# Designing a minibinder against a GNAT acetyltransferase

The target is an acetyltransferase of the GNAT family from Bacillota, and the sequence used may be a single domain of it.

Target sequence: MEQLQFLPFDKSMLQECVDLYQQVFSKEPWFDCDERSDVESYFINFYNLNKFAGYVLKRDDKIIALSLGFLKPWIKGEEYYIDQFCVDYSCQGKGIGSFLLNSIKNDLAQKNIHAMMLNTEKDYPSYQFYIKNGFLCFQDIRVLGCEF

The site comprises the target's first strand (E2 to P8), the neighbouring M1, and a helical face including F99, N102, S103 and N106. The binder had 72 residues.

Starting design: SLEEAKELVKGKRIIVAPNPDGTFNIMIYDEDDDDDDNDVKLITAEAAILILRAYYGDSEEYEEALRRFGLR

Folding the sequences together gives this model.
Amino acid sequence: MEQLQFLPFDKSMLQECVDLYQQVFSKEPWFDCDERSDVESYFINFYNLNKFAGYVLKRDDKIIALSLGFLKPWIKGEEYYIDQFCVDYSCQGKGIGSFLLNSIKNDLAQKNIHAMMLNTEKDYPSYQFYIKNGFLCFQDIRVLGCEF
Amino acid sequence: SLEEAKELVKGKRIIVAPNPDGTFNIMIYDEDDDDDDNDVKLITAEAAILILRAYYGDSEEYEEALRRFGLR
């Protein structure tokens, strides 16, 4: 039996979450080489968003999974936009990700929030993970960006 | 009941965590299950105690789990 703690993300957890983020995204398929200070600033700036929402799973007082995002208004109310979602490499493939995601759904539902949204790479294993967990691909929507 | 809880957990993998409001999230699944139906259920503290008892029996592991979750 996995005995975990499901908690809202708190500022005191920031350094441990940055460690987990870098551990996960430094590996395949991402191979990120981001500077720690940039990752820290990213987490701090996200935490300071007015509508910030984040969650962690702990095992033995150690953070093994996190979700970072915000509550985005839309015509039917609010949705949880997932900006980051990662699971400790050693814990992957063991239901931890699904447990976190569905625990978030249960928490949001108690707050009368019934939608989640994210963007993910179509060719990454994470896409199939989200589909298995009830996400739908909006095939008529395009994500557009403009650098300047 | 305890007997229903024992049957539910028999030979299963279990993930359990408390929520801030004192309820629990639980997922019960087969280790080799790649099925897309891995539901997480919201249960009461009383139901969580039953599941812990069913899984660990009347043991030190059961008592330790209760203390970890603040149920003892």

All structures here were computed, and each reported effect rests on a predicted interface rather than a measurement. Every trial was compared with the baseline, the best design up to that point. Changes are always in the binder, and their contact partners are in the target.

## Trial 1: D21E/N25E

Loop residue D21 grazed target Q110, while N25, on the second strand, packed on F99 and S103 and hydrogen-bonded to S103 and N106. The predicted outcome for binding was a large decline, and no reliable pose emerged. A longer, charged side chain may fit poorly beside target F99, although D21E could have contributed.

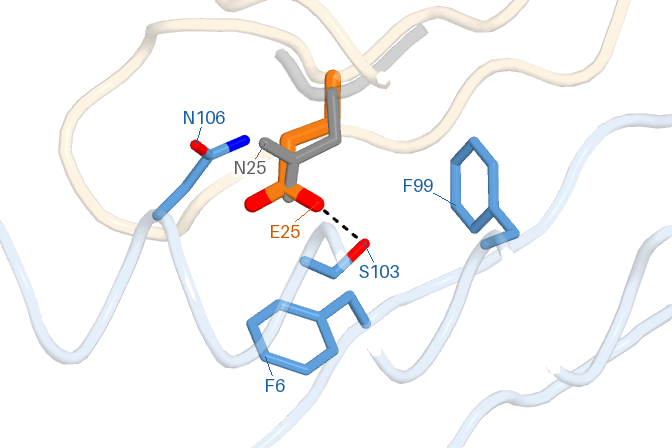
N25E near target F6, F99, S103 and N106, with the old side chain gray, the new one orange and target residues blue. The close-ups each come from a single predicted structure, whose polar contacts are dashed; the discussion ignores those that don't recur across predictions.

## Trial 2: D36A/D37N

In an acidic binder loop, D36 packed on target K132 and D37 had no steady partner. With this pair, predicted binding got better, and the variant became the baseline. Neither new residue made a lasting contact, so the contacts do not explain the gain. Less crowding of negative charge is one possibility.

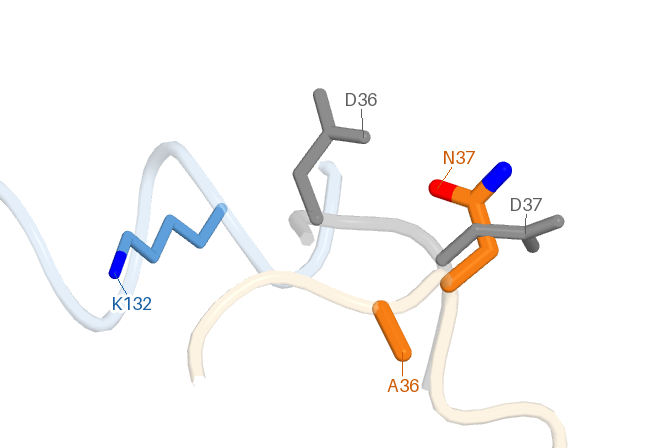
D36A/D37N with target K132.

## Trial 3: N25P/N38D

N25 lay against the target helix at F99, S103 and N106, and loop residue N38 brushed S98 and N102. In this variant, the modelled interaction was greatly weakened, leaving no dependable pose. Proline removes both the side-chain amide and the backbone NH, so it may have disrupted the strand. The effect of N38D cannot be separated out.

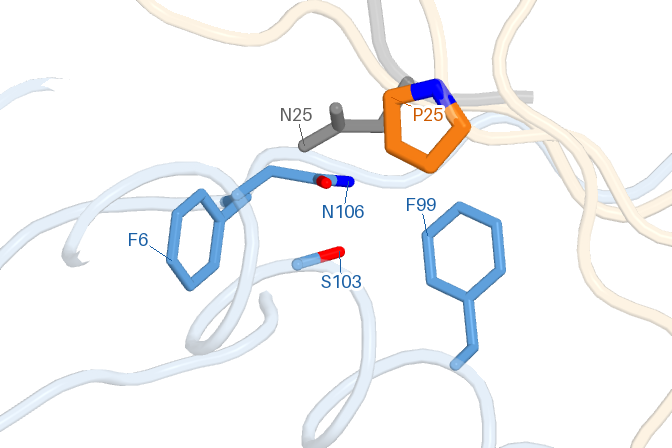
N25P near target F6, F99, S103 and N106.

## Trial 4: I14L/I43V

I14, on the first strand, packed on target M1 and paired its backbone with E2. I43, on the third strand, had no steady partner. These changes seemed to hurt predicted binding, and the pose became uncertain. Both are conservative, and the contacts offer no clear cause.

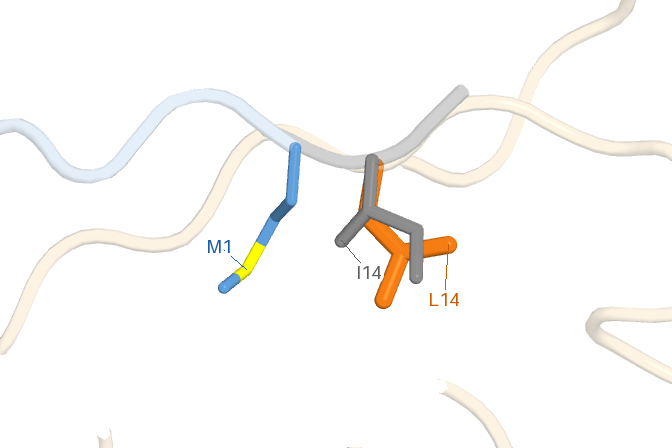
I14L beside target M1.

## Trial 5: A17V/V40L

Strand residue A17 packed on target L4, Q5 and F99, and loop residue V40 on F99 and N102. The computed outcome was a steep decline, with no trustworthy pose. Both side chains grew, which suggests that space around target F99 was tight, though either could be responsible.

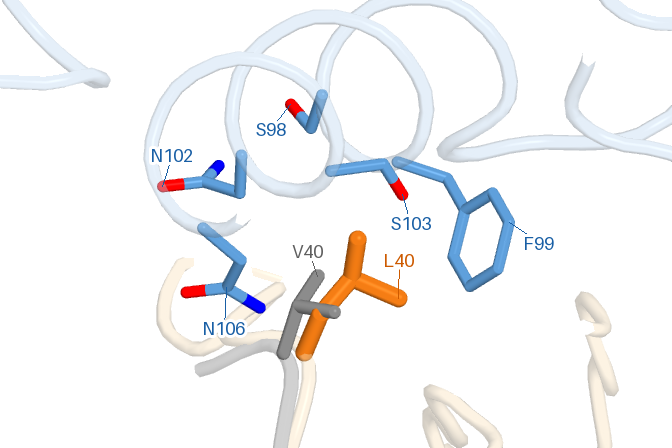
V40L, laid onto the earlier design's pose, near target S98, F99, N102, S103 and N106.

## Trial 6: V40I/Y56P

V40 rested on target F99 and N102, while Y56, in the second helix, packed on M1 and hydrogen-bonded to Q3. Predicted binding got much worse, and the binder could not be placed with confidence. Proline probably disturbed the helix as well as removing the ring, so this says little about isoleucine at position 40.

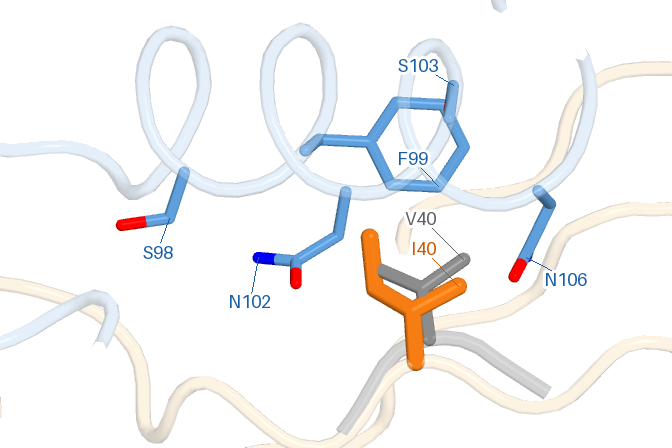
V40I near target S98, F99, N102, S103 and N106.

## Trial 7: D21R/I51L

D21 lightly touched target Q110, as helix residue I51 did M1. In this variant, the predicted interaction was roughly preserved, and the baseline stayed.

R21 formed a salt bridge with target D107 and both packed on and hydrogen-bonded to Q110, but it also approached the like-charged K111. L51 had no steady contact. Binder P18 gained a backbone bond to F6 and L42 packed on N106, while N25 lost its bond to S103. Gains and losses may have cancelled.

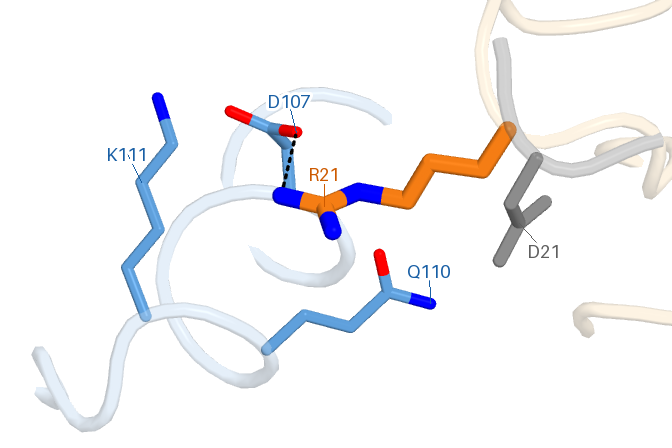
D21R with target D107, Q110 and K111.

## Trial 8: N25H/D34Y

N25 hydrogen-bonded to target S103 and N106, and loop residue D34 packed on K94 and formed a salt bridge with it. The changes seemed to hurt computed binding, and no reliable pose remained. Histidine may be too bulky to replace the small amide, but tyrosine also removed the charge that paired with K94.

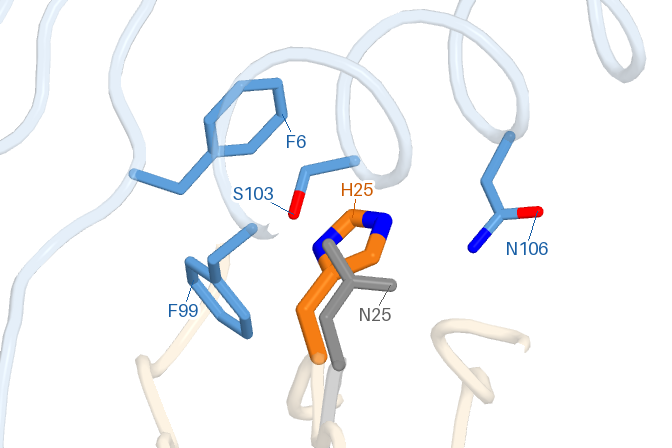
N25H near target F6, F99, S103 and N106.

## Trial 9: P18K/L42Q

P18, on the first strand, only skimmed target L4, Q5 and F6, and L42, on the third, skimmed Q110. The predicted outcome was a large improvement, and both changes entered the baseline.

K18 made backbone hydrogen bonds with target L4 and F6, and Q42 hydrogen-bonded to Q110. Binder N25 lost its packing on S103 and its bond to N106. Unlike proline, lysine has a backbone NH to donate, which plausibly extended the strand pairing, while glutamine suited a polar partner. Their separate shares are unknown.

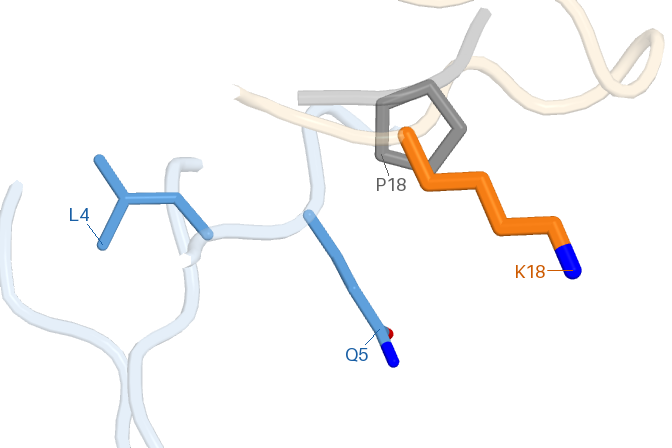
P18K alongside target L4 and Q5.

## Trial 10: V16N/R68I

Strand residue V16 packed on target M1 and Q3 and paired with the backbone of E2 and L4. R68, in the third helix, formed a salt bridge with D60. Here, modelled binding got worse.

N16 kept the backbone bonds but lost the packing. I68 merely grazed target Q3, on which binder A65 now packed. Losing a strand-favoring hydrophobic residue, the salt bridge, or both could account for the decline.

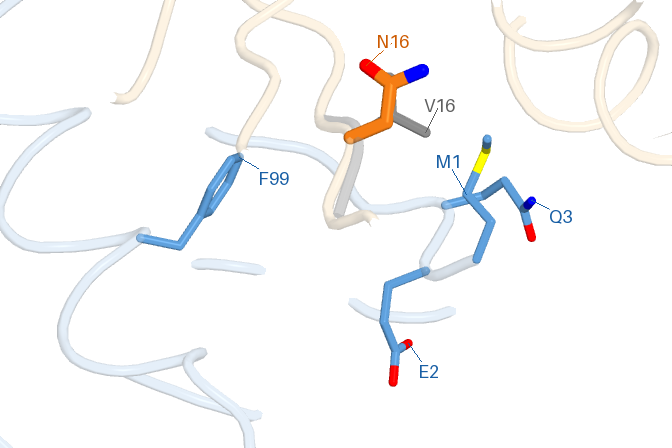
V16N with target M1, E2, Q3 and F99.

## Trial 11: Y29W/Y55F

Y29, on the second strand, hydrogen-bonded to the backbone of target K94. Helix residue Y55 did likewise with M1 and also packed on it. The predicted interaction was essentially preserved, and the baseline stood. W29 only brushed K94 and G95, while F55 still packed on M1. Both hydroxyl bonds therefore appeared dispensable.

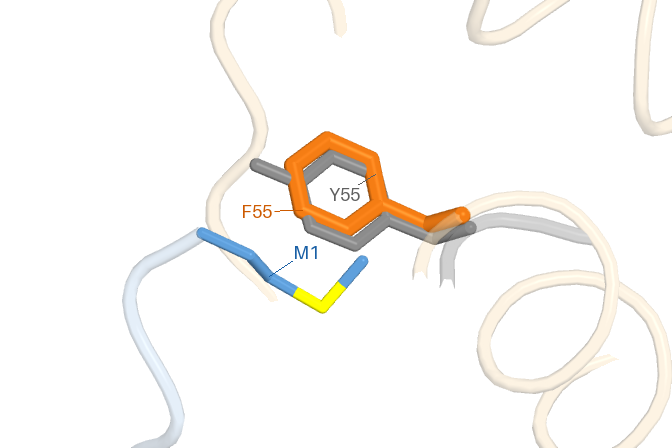
Y55F beside target M1.

## Trial 12: S1G/N19K

The binder's S1 had no steady partner, and N19, on the first strand, grazed target F6. These changes seemed to help predicted binding and were carried forward. G1 remained without a partner, whereas K19 packed on F6. Lysine's long aliphatic stem can lie against an aromatic ring, making it the likelier contributor, though it was not tested alone.

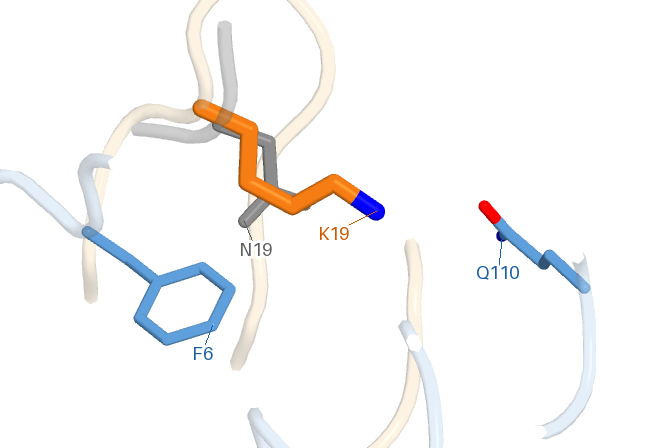
N19K with target F6 and Q110.

## Trial 13: L8A/D39E

Neither L8, in the first helix, nor loop residue D39 touched the target steadily. The computed outcome was no appreciable change, and the baseline was kept. A8 and E39 also lacked steady contacts, consistent with positions outside the interface.

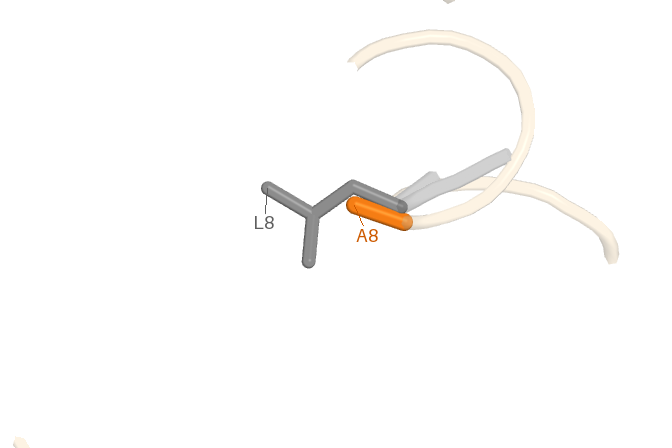
L8A, with no target residue close enough to be drawn.

## Trial 14: P20V/V40W

Loop residue P20 packed on target L7. V40 packed on F99 and N102, and its backbone bonded to N106. Predicted binding got far worse, with no dependable pose. Tryptophan probably overfilled the space against the helix, in keeping with the other enlargements of V40, but losing proline's rigidity may also have mattered.

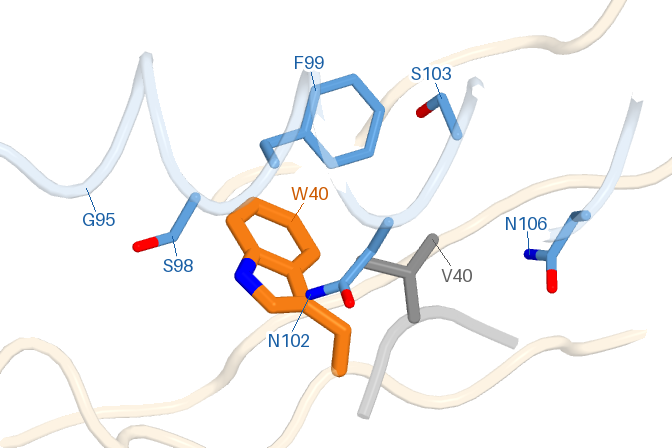
V40W near target G95, S98, F99, N102, S103 and N106.

## Trial 15: I14L/D34P

I14 contacted target M1 and E2, and the backbone of D34 now bonded to K132. The modelled interaction was about preserved, so neither change was kept.

L14 retained the old contacts and P34 packed on target K94. Binder D33 gained a salt bridge with K132, and the backbones of D35 and A36 bonded to N133 and S98, while V16 lost its packing on Q3. The loop seemed adaptable. Leucine was tolerated here, so the decline in trial 4 may reflect I43V or the earlier baseline.

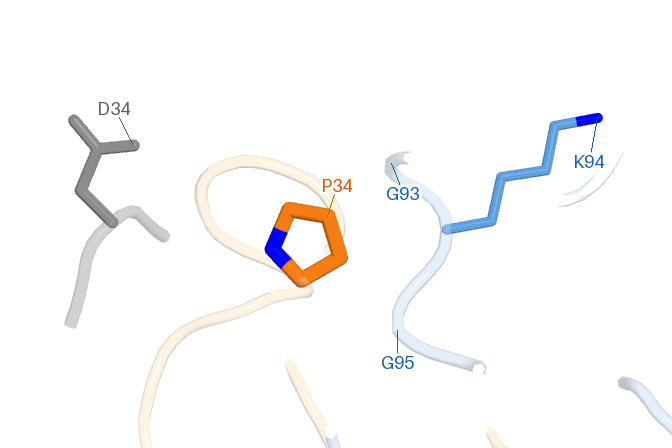
D34P near target G93, K94 and G95, with the old binder laid onto the new pose.

## Trial 16: I14E/I15M

I14 packed on target M1, and its strand neighbour I15 on E2, L4, G95, I96 and F99. These changes seemed to hurt predicted binding severely.

E14 kept its predecessor's contacts, but M15 lost target L4. Binder V16, M27 and L52 also lost their packing on Q3, G95 and M1, respectively. A charge beside hydrophobic M1, or a poorer fit at position 15, may have loosened the surrounding interface.

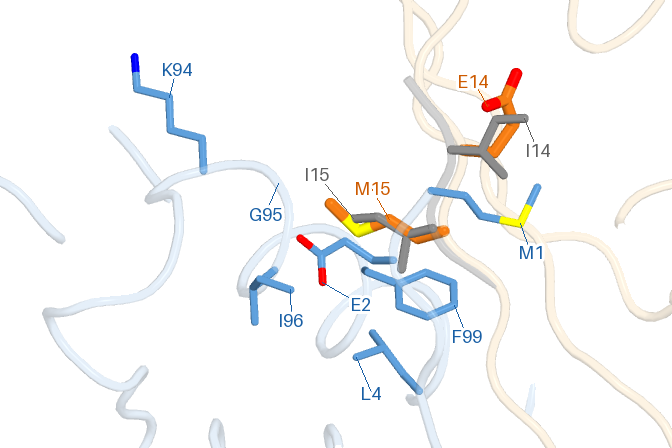
I14E/I15M with target M1, E2, L4, K94, G95, I96 and F99.

## Trial 17: I51L/Y56F

In the second helix, I51 grazed target M1, while Y56 packed on it and hydrogen-bonded to Q3. The predicted outcome was little change, and the baseline remained. L51 made no steady contact, F56 still packed on M1, and the backbone of binder A65 bonded to Q3. The ring apparently mattered more than its hydroxyl.

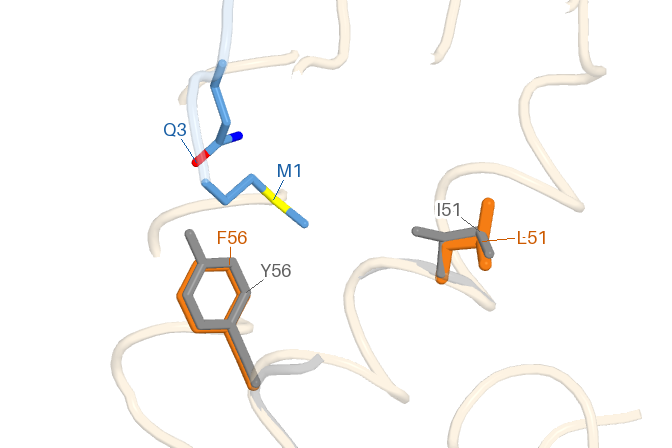
I51L/Y56F with target M1 and Q3.

## Trial 18: D34E/L52F

The backbone of D34 bonded to target K132, and helix residue L52 packed on M1. Computed binding stayed about where it was, as did the baseline. E34 had no steady partner, F52 kept the M1 contact, and binder A17 gained packing on F6. Position 52 seemed to have room for a larger hydrophobic group.

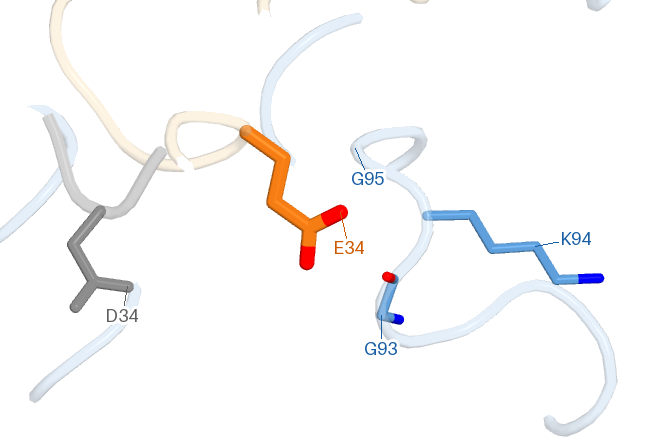
D34E near target G93, K94 and G95, with the old binder laid onto the new pose.

## Trial 19: I14F/I15V

I14 lay on target M1, while I15 bridged the target's strand and helix. In this variant, the predicted interaction was greatly weakened, and the changes were discarded.

F14 kept the contacts with target M1 and E2. V15 still reached E2, L4 and F99 but lost G95 and I96. Together with trial 16, this suggests that isoleucine's shape suited position 15, although position 14 changed both times.

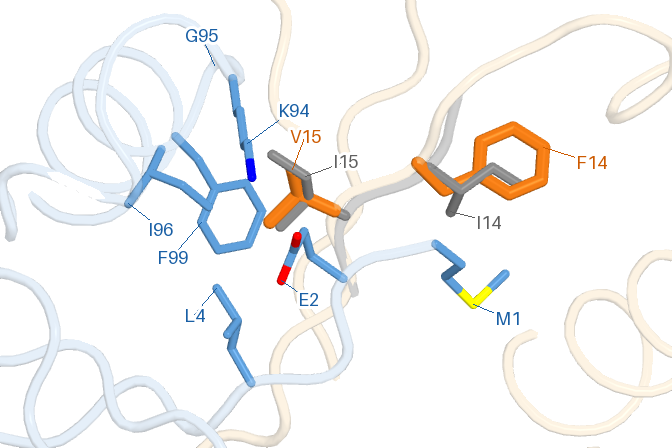
I14F/I15V with target M1, E2, L4, K94, G95, I96 and F99.

## The resulting design

The best design came from trial 12 and carried S1G/P18K/N19K/D36A/D37N/L42Q. It had a confidently modelled interface and was predicted to bind far better than the start.

Final design: GLEEAKELVKGKRIIVAKKPDGTFNIMIYDEDDDDANNDVKQITAEAAILILRAYYGDSEEYEEALRRFGLR

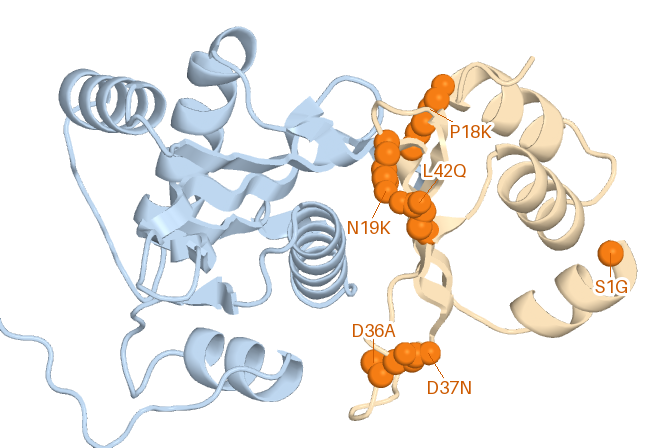
The final complex, with the target pale blue, the binder pale orange and side chains that differ from the start as orange spheres.

## What this target wants

The predictions favor a binder strand, positions 14 to 19, paired along target E2, L4 and F6. They favor isoleucine or leucine at 14, isoleucine at 15, valine at 16, a free backbone NH at 18, and a long side chain at 19 to lie on F6.

Around target F99, the favored binder residues were the compact A17, N25 and V40, with M27 adding packing and polar Q42 reaching target Q110. Target M1 was covered by hydrophobic side chains at binder positions 52, 55 and 56, where tyrosine hydroxyls appeared optional. Binder R68 paired with target D60 and may be worth keeping.

The predictions argue against extra bulk near target F99, acidic residues at binder positions 14 and 25, and proline at 18, 25 or 56. Because every trial paired its changes, these single-position preferences remain inferences.